User: The target is a Pseudomonas response regulator with CheY-like receiver, AAA-type ATPase and DNA-binding domains.

Target segment: MDGATFKETDVLVKRRVMVVEDEPIIREFVCELLNAEGYEIEDYESADEAFGCLQDHADKIDLLITDIRMPGELDGADLTNLVLDHWPSIRVIVMSGHETPETAGIASRVAFLPKPWSIGQLIDSVYDVTSQPAVTH

Starting nanobody: QVQLQESGGGLVQAGGSLRLSCAASGSISSNNIMGWYRQAPGKEREFVAAIHSDGITAYADSVKGRFTISRDNAKNTVYLQMNSLKPEDTAVYYCAVALLRGENEDYWGQGTQVTVSS

The two are predicted to dock like this:
């Protein structure tokens, strides 16, 4: 709880990350890694499910991490573009094996993590995206 | 193509230990994630542990402190040391590898039975 050695504000400023990835071992590994780094995580195996959940609580999500190609009505490129249009305060990292933002039809200004990524690349991307200074004006 | 072969399963009393091994052969990228899932009868397959080729690990909460995942990159082999086994750990354990090149390149083993008697 509250105490001299444990600041409540440190707990209250944790970032919320939505991870969307259809491959279970990648999804679980990313989630556990980011949870260990102090992020609050929710995960989905499809863009369709993730989009549905965003309509309920997008204001609580700070960062979307999504793969591009996933089965379903929507893929990760579709999800990214919907998020950028509907909830522009959500930051986005897109993971891809073969594509660039241009070839995937994604608006500029998203972080792009090409496979094969290292752990350092993933963590650095999340840190860079979530550490941007606040705009006061 | 990638093939995975698990070994090391068996019957053990509660409180005991087992070590699972999984050897991968075929075209394996240098950056990959190897891991273990398990499935008990009538239940969904669940994550157990995973390890990236650079050595970083992840564990399900239910096994933290009891299980240790490790790998030998020269042999493309992943190991799961399971200590303090409980009857609830009874399941078929599946090895998996996700190649971090291209899209949707996950491969699964056929599974090895672990049975923990009370």
């Amino acid at each position: 709880m509250d105490g001299a050695t444990f600041k409540e504000t440190d707990v209250l400023v944790k970032r919320r990350v939505m991870v969307v990835e259809d491959e279970p071992i990648i999804r679980e590994f990313v989630c556990e890694l980011l949870n260990a780094e102090g992020y609050e995580i929710e995960d989905y195996e499809s863009a369709d499910e993730a989009f549905g959940c965003l309509q309920d609580h997008a204001d609580k999500i700070d960062l979307l991490i999504t793969d591009i190609r996933m089965p379903g009505e929507l893929d990760g490129a579709d999800l990214t573009n919907l998020v950028l249009d509907h909830w522009p305060s959500i930051r986005v990292i897109v993971m891809s094996g073969h594509e660039t933002p241009e070839t995937a039809g994604i608006a500029s200004r998203v972080a792009f993590l090409p496979k094969p990524w290292s752990i350092g690349q993933l963590i650095d991307s999340v840190y860079d995206v979530t550490s941007q200074p606040a705009v006061t004006h | 193509q990638v093939q995975l072969q698990e070994s090391g399963g068996g019957l053990v009393q509660a409180g005991g230990s087992l070590r699972l091994s999984c050897a991968a052969s075929g075209s394996i990228s240098s950056n990959n994630i190897m891991g273990w899932y398990r499935q008990a009868p009538g239940k969904e397959r669940e994550f157990v542990a995973a390890i990236h080729s650079d050595g970083i690990t992840a564990y399900a909460d239910s096994v933290k402190g009891r299980f240790t995942i490790s790998r030998d990159n020269a042999k493309n082999t992943v190991y799961l040391q399971m200590n303090s086994l409980k009857p609830e750990d009874t399941a078929v354990y599946y090895c998996a590898v996700a190649l971090l090149r291209g899209e949707n390149e996950d491969y699964w083993g056929q599974g090895t039975q672990v049975t923990v008697s009370s």

Where do they meet?

Reply: The site combines the target's nonpolar Pro24, Ile25, Ile26, Phe29, Leu33 and Ile119 with acidic Glu23, Glu28 and Glu32 and a loop from Lys115 to Ser118. All structures and binding outcomes here are computed, not measured. Numbering is sequential along each chain, following no antibody scheme.

User: What do p.Ile33Trp and p.His52Leu do to the nanobody?

Reply: This mutant is predicted to be very harmful. Originally, Ile33 in CDR1 rests against target Ile25 and Phe29, and His52 in CDR2 against Phe29 and Ile119. Afterwards, no reliable pose emerges. Tryptophan may be too bulky, but neither swap is isolated.

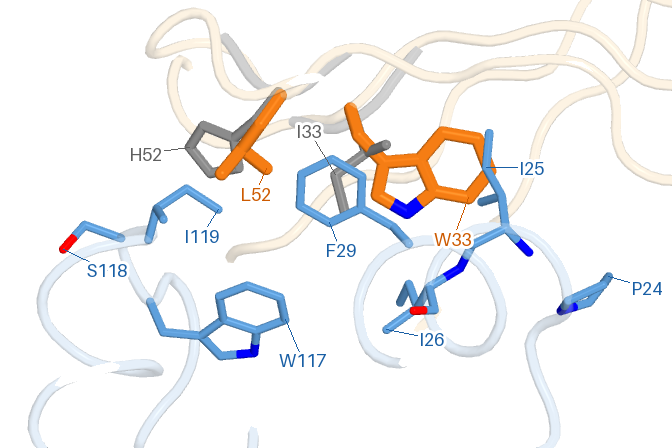
Swaps p.Ile33Trp and p.His52Leu are overlaid on the earlier pose, with old side chains gray, new ones orange and target residues, including Ile25, Phe29 and Ile119, blue. Dashes in these pictures mark polar contacts in a single prediction; the text goes by what most predictions agree on, which may be fewer bonds.

User: What about p.Gly35Phe with p.Ile56Met?

Reply: The pair is predicted to be severely harmful. Gly35 grazes target Ile25, while Ile56 lies against Phe29 and Ile119. The mutant cannot be placed confidently, perhaps because a phenyl ring cannot fit where glycine sits.

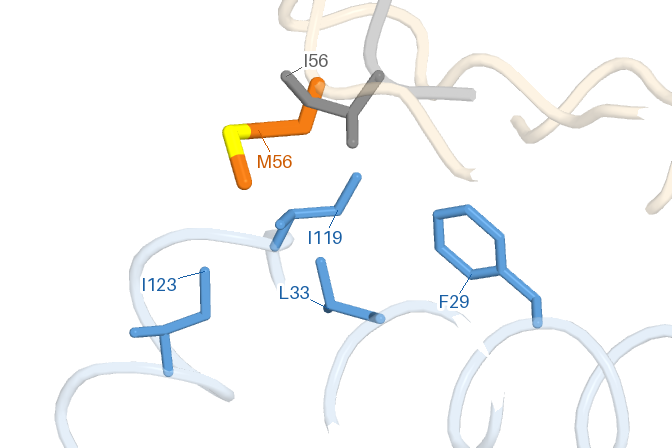
Swap p.Ile56Met appears beside target Phe29, Leu33 and Ile119.

User: And p.Ile33Met with p.Ala50Tyr?

Reply: These too are predicted to be very harmful, leaving no dependable pose. Ala50 in CDR2 brushes target Ile25 and Phe29, which Ile33 also covers, so tyrosine could crowd that patch.

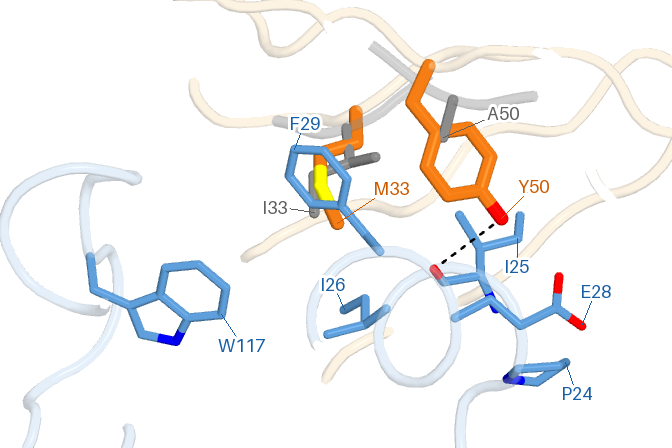
Target Ile25 and Phe29 are drawn with p.Ile33Met and p.Ala50Tyr.

User: How do p.Asp54Glu, p.Thr57Leu and p.Tyr59Gly fare?

Reply: They are predicted to be harmless but bring no gain, so the starting design remains the incumbent. Asp54 leans on target Ile119; the longer glutamate meets Ser118 and hydrogen-bonds to Ile119's backbone. Binder positions 57 and 59 only skim Phe29 and Glu32, respectively, before and after, which may explain their tolerance.

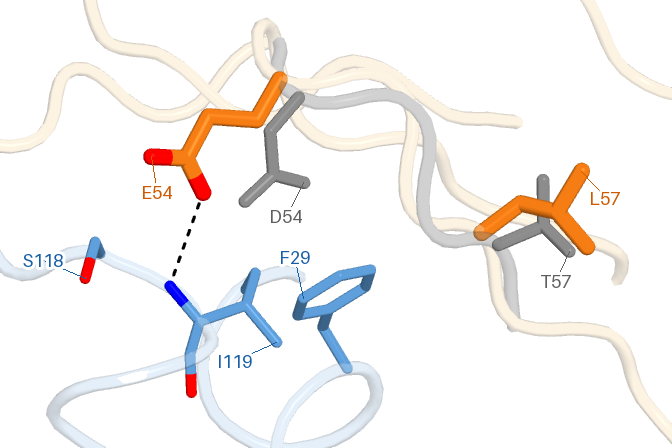
Swaps p.Asp54Glu and p.Thr57Leu appear with target Phe29, Ser118 and Ile119.

User: What of p.His52Tyr and p.Ile56Trp?

Reply: This mutant is predicted to be harmless, about level with the incumbent, which stays. Both positions keep target Phe29 and Ile119. Tyr52 adds a hydrogen bond to Trp117's backbone, and Trp56 reaches Glu32 and Leu33, while binder Ala58 loses Phe29. Larger rings seem to fit, though extra contacts need not mean improvement.

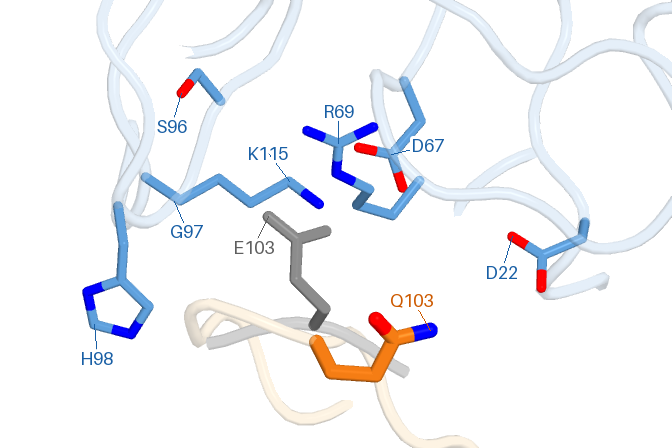
This view shows p.Glu103Gln near target Arg69, Gly97 and His98.

User: What happens with p.Ala50Val and p.Glu103Gln, the mutant that comes just before that pair?

Reply: It is predicted to be harmful relative to the starting design. Ala50 lightly touches target Ile25 and Phe29, and Glu103 in CDR3 skims Arg69, Gly97 and His98. The mutant's placement is uncertain, so crowding by valine cannot be distinguished from the loss of charge. Unlike the aromatic pair, it offers no new contacts to interpret.

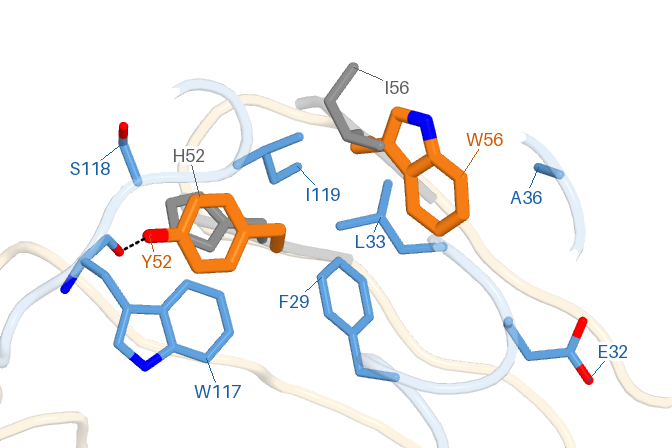
Swaps p.His52Tyr and p.Ile56Trp appear with target Phe29, Leu33, Trp117 and Ile119.

User: What if p.His52Tyr comes with p.Asn104Leu?

Reply: That combination is predicted to be very harmful, with no trustworthy pose. His52 normally meets target Phe29 and Ile119, while Asn104 just reaches Asp22 and Glu23. Since Tyr52 is tolerated alongside Trp56, suspicion falls on leucine near those acids, although Tyr52 might depend on its partner.

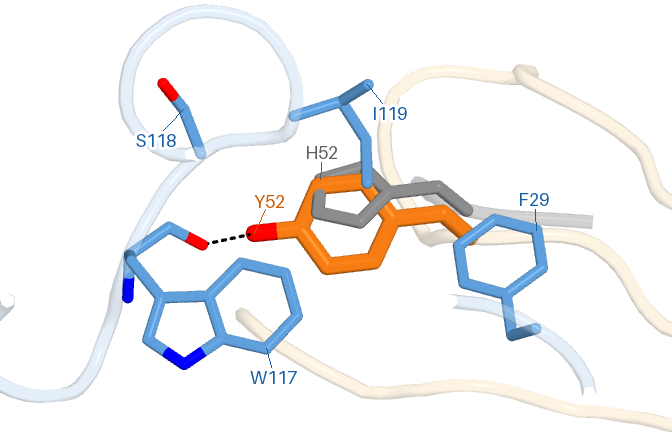
Swap p.His52Tyr is shown with target Phe29, Trp117 and Ile119.

User: And p.Ile56Tyr with p.Arg101Leu?

Reply: These are predicted to be helpful, and both enter the incumbent. Tyr56 retains target Phe29 and Ile119 and adds Leu33, plausibly covering more nonpolar surface. Arg101 grazes Pro116; Leu101 lightly touches it along with Gly97, His98 and Lys115. Binder Ile33 also gains Ile26. Either swap could supply the benefit.

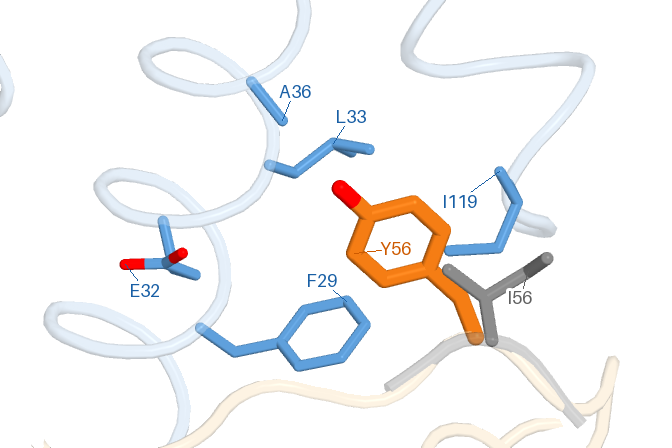
Target Phe29, Leu33 and Ile119 are drawn around p.Ile56Tyr.

User: How about p.Asp54Glu and p.Asp106Leu?

Reply: The mutant is predicted to be helpful and becomes the incumbent. Asp106 in CDR3 sits near target Glu23, like charge against like; leucine keeps the contact without that repulsion. Glu54 preserves the packing and backbone hydrogen bond with Ile119 and adds Ser118. Charge relief seems the likelier cause, since p.Asp54Glu also appears in a neutral mutant.

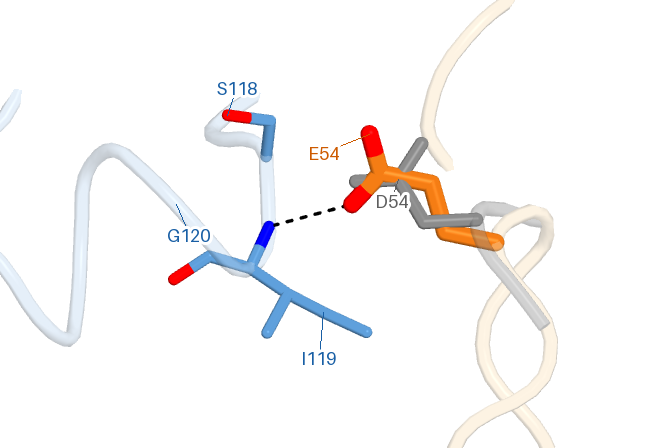
Swap p.Asp54Glu sits beside target Ser118 and Ile119.

User: What do p.Ile33Met and p.Ala50Asp do?

Reply: Together they are predicted to be strongly harmful, and the pose becomes uncertain. In the incumbent, Ile33 covers target Ile25, Ile26 and Phe29, and Ala50 meets Ile25. Burying a charge there would probably be costly, though methionine may contribute.

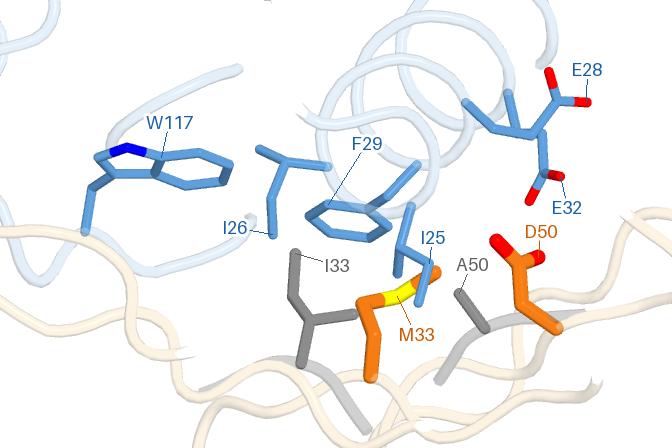
Swaps p.Ile33Met and p.Ala50Asp appear with target Ile25, Glu28 and Phe29.

User: And p.Glu54Arg, p.Leu100Trp and p.Leu106Asn?

Reply: This trio is predicted to be very harmful. It alters Glu54 at target Ser118 and Ile119, Leu100 at Ile26, Pro116 and Trp117, and Leu106 at Glu23. Without a credible new pose, the cause remains unclear.

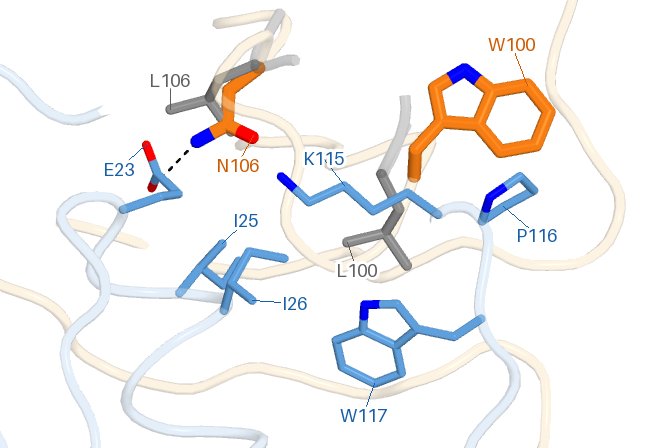
Target Glu23, Ile26 and Pro116 accompany p.Leu100Trp and p.Leu106Asn.

User: What about p.Ile33Leu, p.Ala98Gln and p.Asn104Thr?

Reply: The set is predicted to be helpful, and all three carry forward. Leu33 holds target Ile25 and Phe29 but releases Ile26, which Gln98 contacts as alanine does. Thr104 grazes Lys115, where asparagine has no steady partner. Binder Tyr37 gains a hydrogen bond to Glu23, and Asn31 shifts its hydrogen bond from Pro116's backbone to Trp117's while losing packing on both. The gain may reflect this wider adjustment.

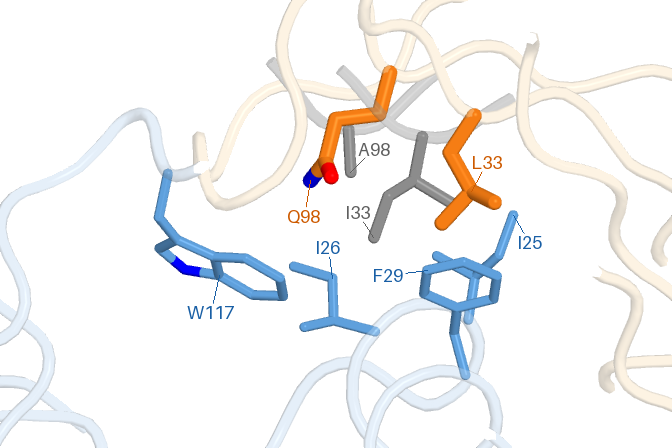
Swaps p.Ile33Leu and p.Ala98Gln are shown with target Ile25, Ile26 and Phe29.

User: How do p.Asn31Ser and p.Leu101Tyr fare?

Reply: They are predicted to be very harmful. By now Leu101 nestles against target Phe29 and Trp117, and both its backbone and Asn31 hydrogen-bond to Trp117's backbone. Ser31 instead rests on Pro116, which Tyr101 merely brushes. Losing the hold on Trp117 probably matters.

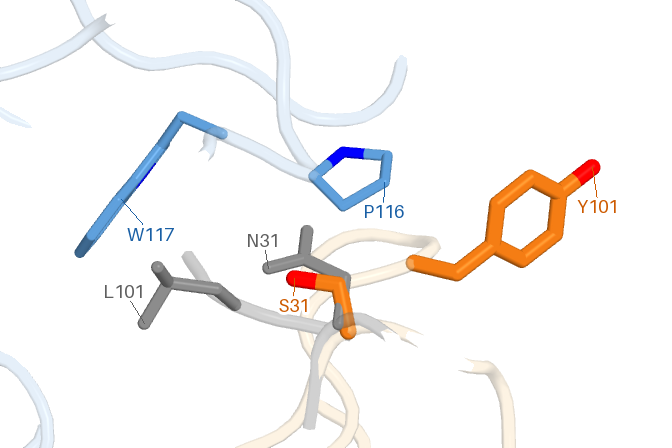
Swaps p.Leu101Tyr and p.Asn31Ser appear near target Pro116 and Trp117, with the old binder overlaid on the new pose.

User: What of p.Glu54Asp, p.Tyr56Met and p.Leu101Gln?

Reply: This mutant is predicted to be severely harmful. Position 54 now only skims target Ile119 with either acid, and Met56 keeps tyrosine's partners. Gln101, however, trades Phe29, Trp117 and the backbone bond for Pro116, again suggesting that leucine suits this spot.

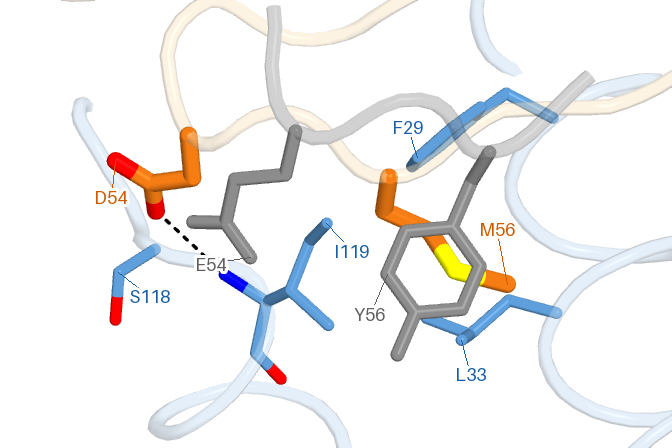
Target Phe29, Leu33 and Ile119 are drawn with p.Tyr56Met and p.Glu54Asp.

User: And p.Asn31Val with p.Leu100Phe?

Reply: The pair is predicted to be harmful. Valine's side chain cannot make Asn31's hydrogen bond to target Trp117 and finds no steady partner. Phe100 keeps Pro116 and adds Lys115, but the pose shifts: binder Tyr37 loses its bond to Glu23, and Phe47 leaves Pro24 and Ile25.

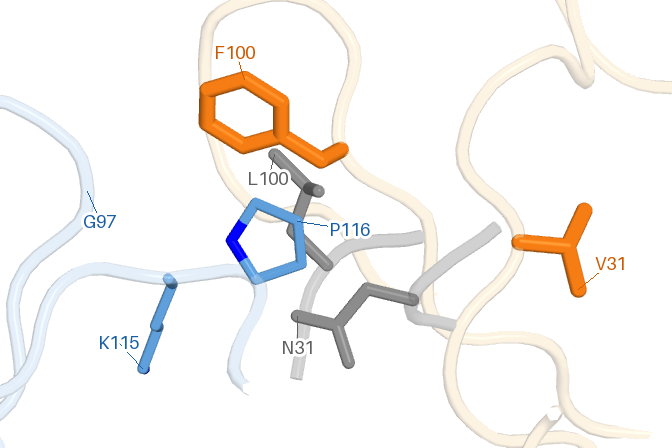
Swaps p.Leu100Phe and p.Asn31Val appear near target Lys115 and Pro116, with the old binder overlaid on the new pose.

User: Which design is best overall?

Reply: The incumbent, carrying p.Ile33Leu, p.Asp54Glu, p.Ile56Tyr, p.Ala98Gln, p.Arg101Leu, p.Asn104Thr and p.Asp106Leu, is predicted to be far better than the start, with a confidently modelled interface.

Its sequence: QVQLQESGGGLVQAGGSLRLSCAASGSISSNNLMGWYRQAPGKEREFVAAIHSEGYTAYADSVKGRFTISRDNAKNTVYLQMNSLKPEDTAVYYCAVQLLLGETELYWGQGTQVTVSS

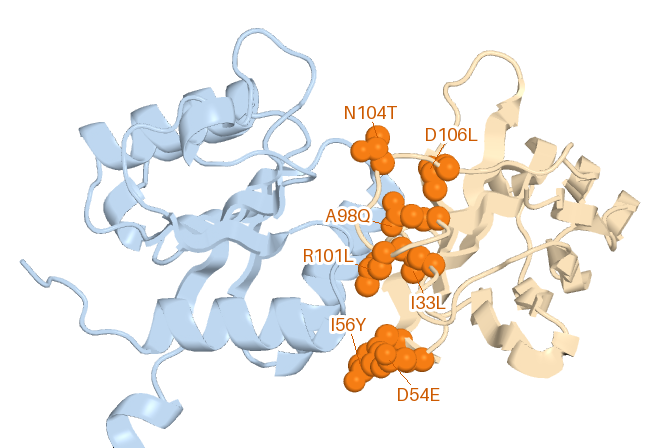
The whole complex shows the target pale blue, the binder pale orange and side chains differing from the start as orange spheres.

User: What does this target want from a binder?

Reply: The predictions favor covering target Ile25, Phe29, Leu33 and Ile119 with nonpolar or ring-shaped side chains: binder Leu33, Tyr37, Phe47, His52 and Tyr56, with a small Ala50. They favor Asn31, Leu100 and Leu101 along the target's Pro116 and Trp117, an uncharged residue at 106 beside Glu23, and they retain Lys64's salt bridge to Glu32.

They disfavor enlarging binder positions 35 and 50, tryptophan or methionine at 33, aromatics at 100, and replacing Asn31 or Leu101. Because every mutant combines swaps, each single-position preference remains an inference.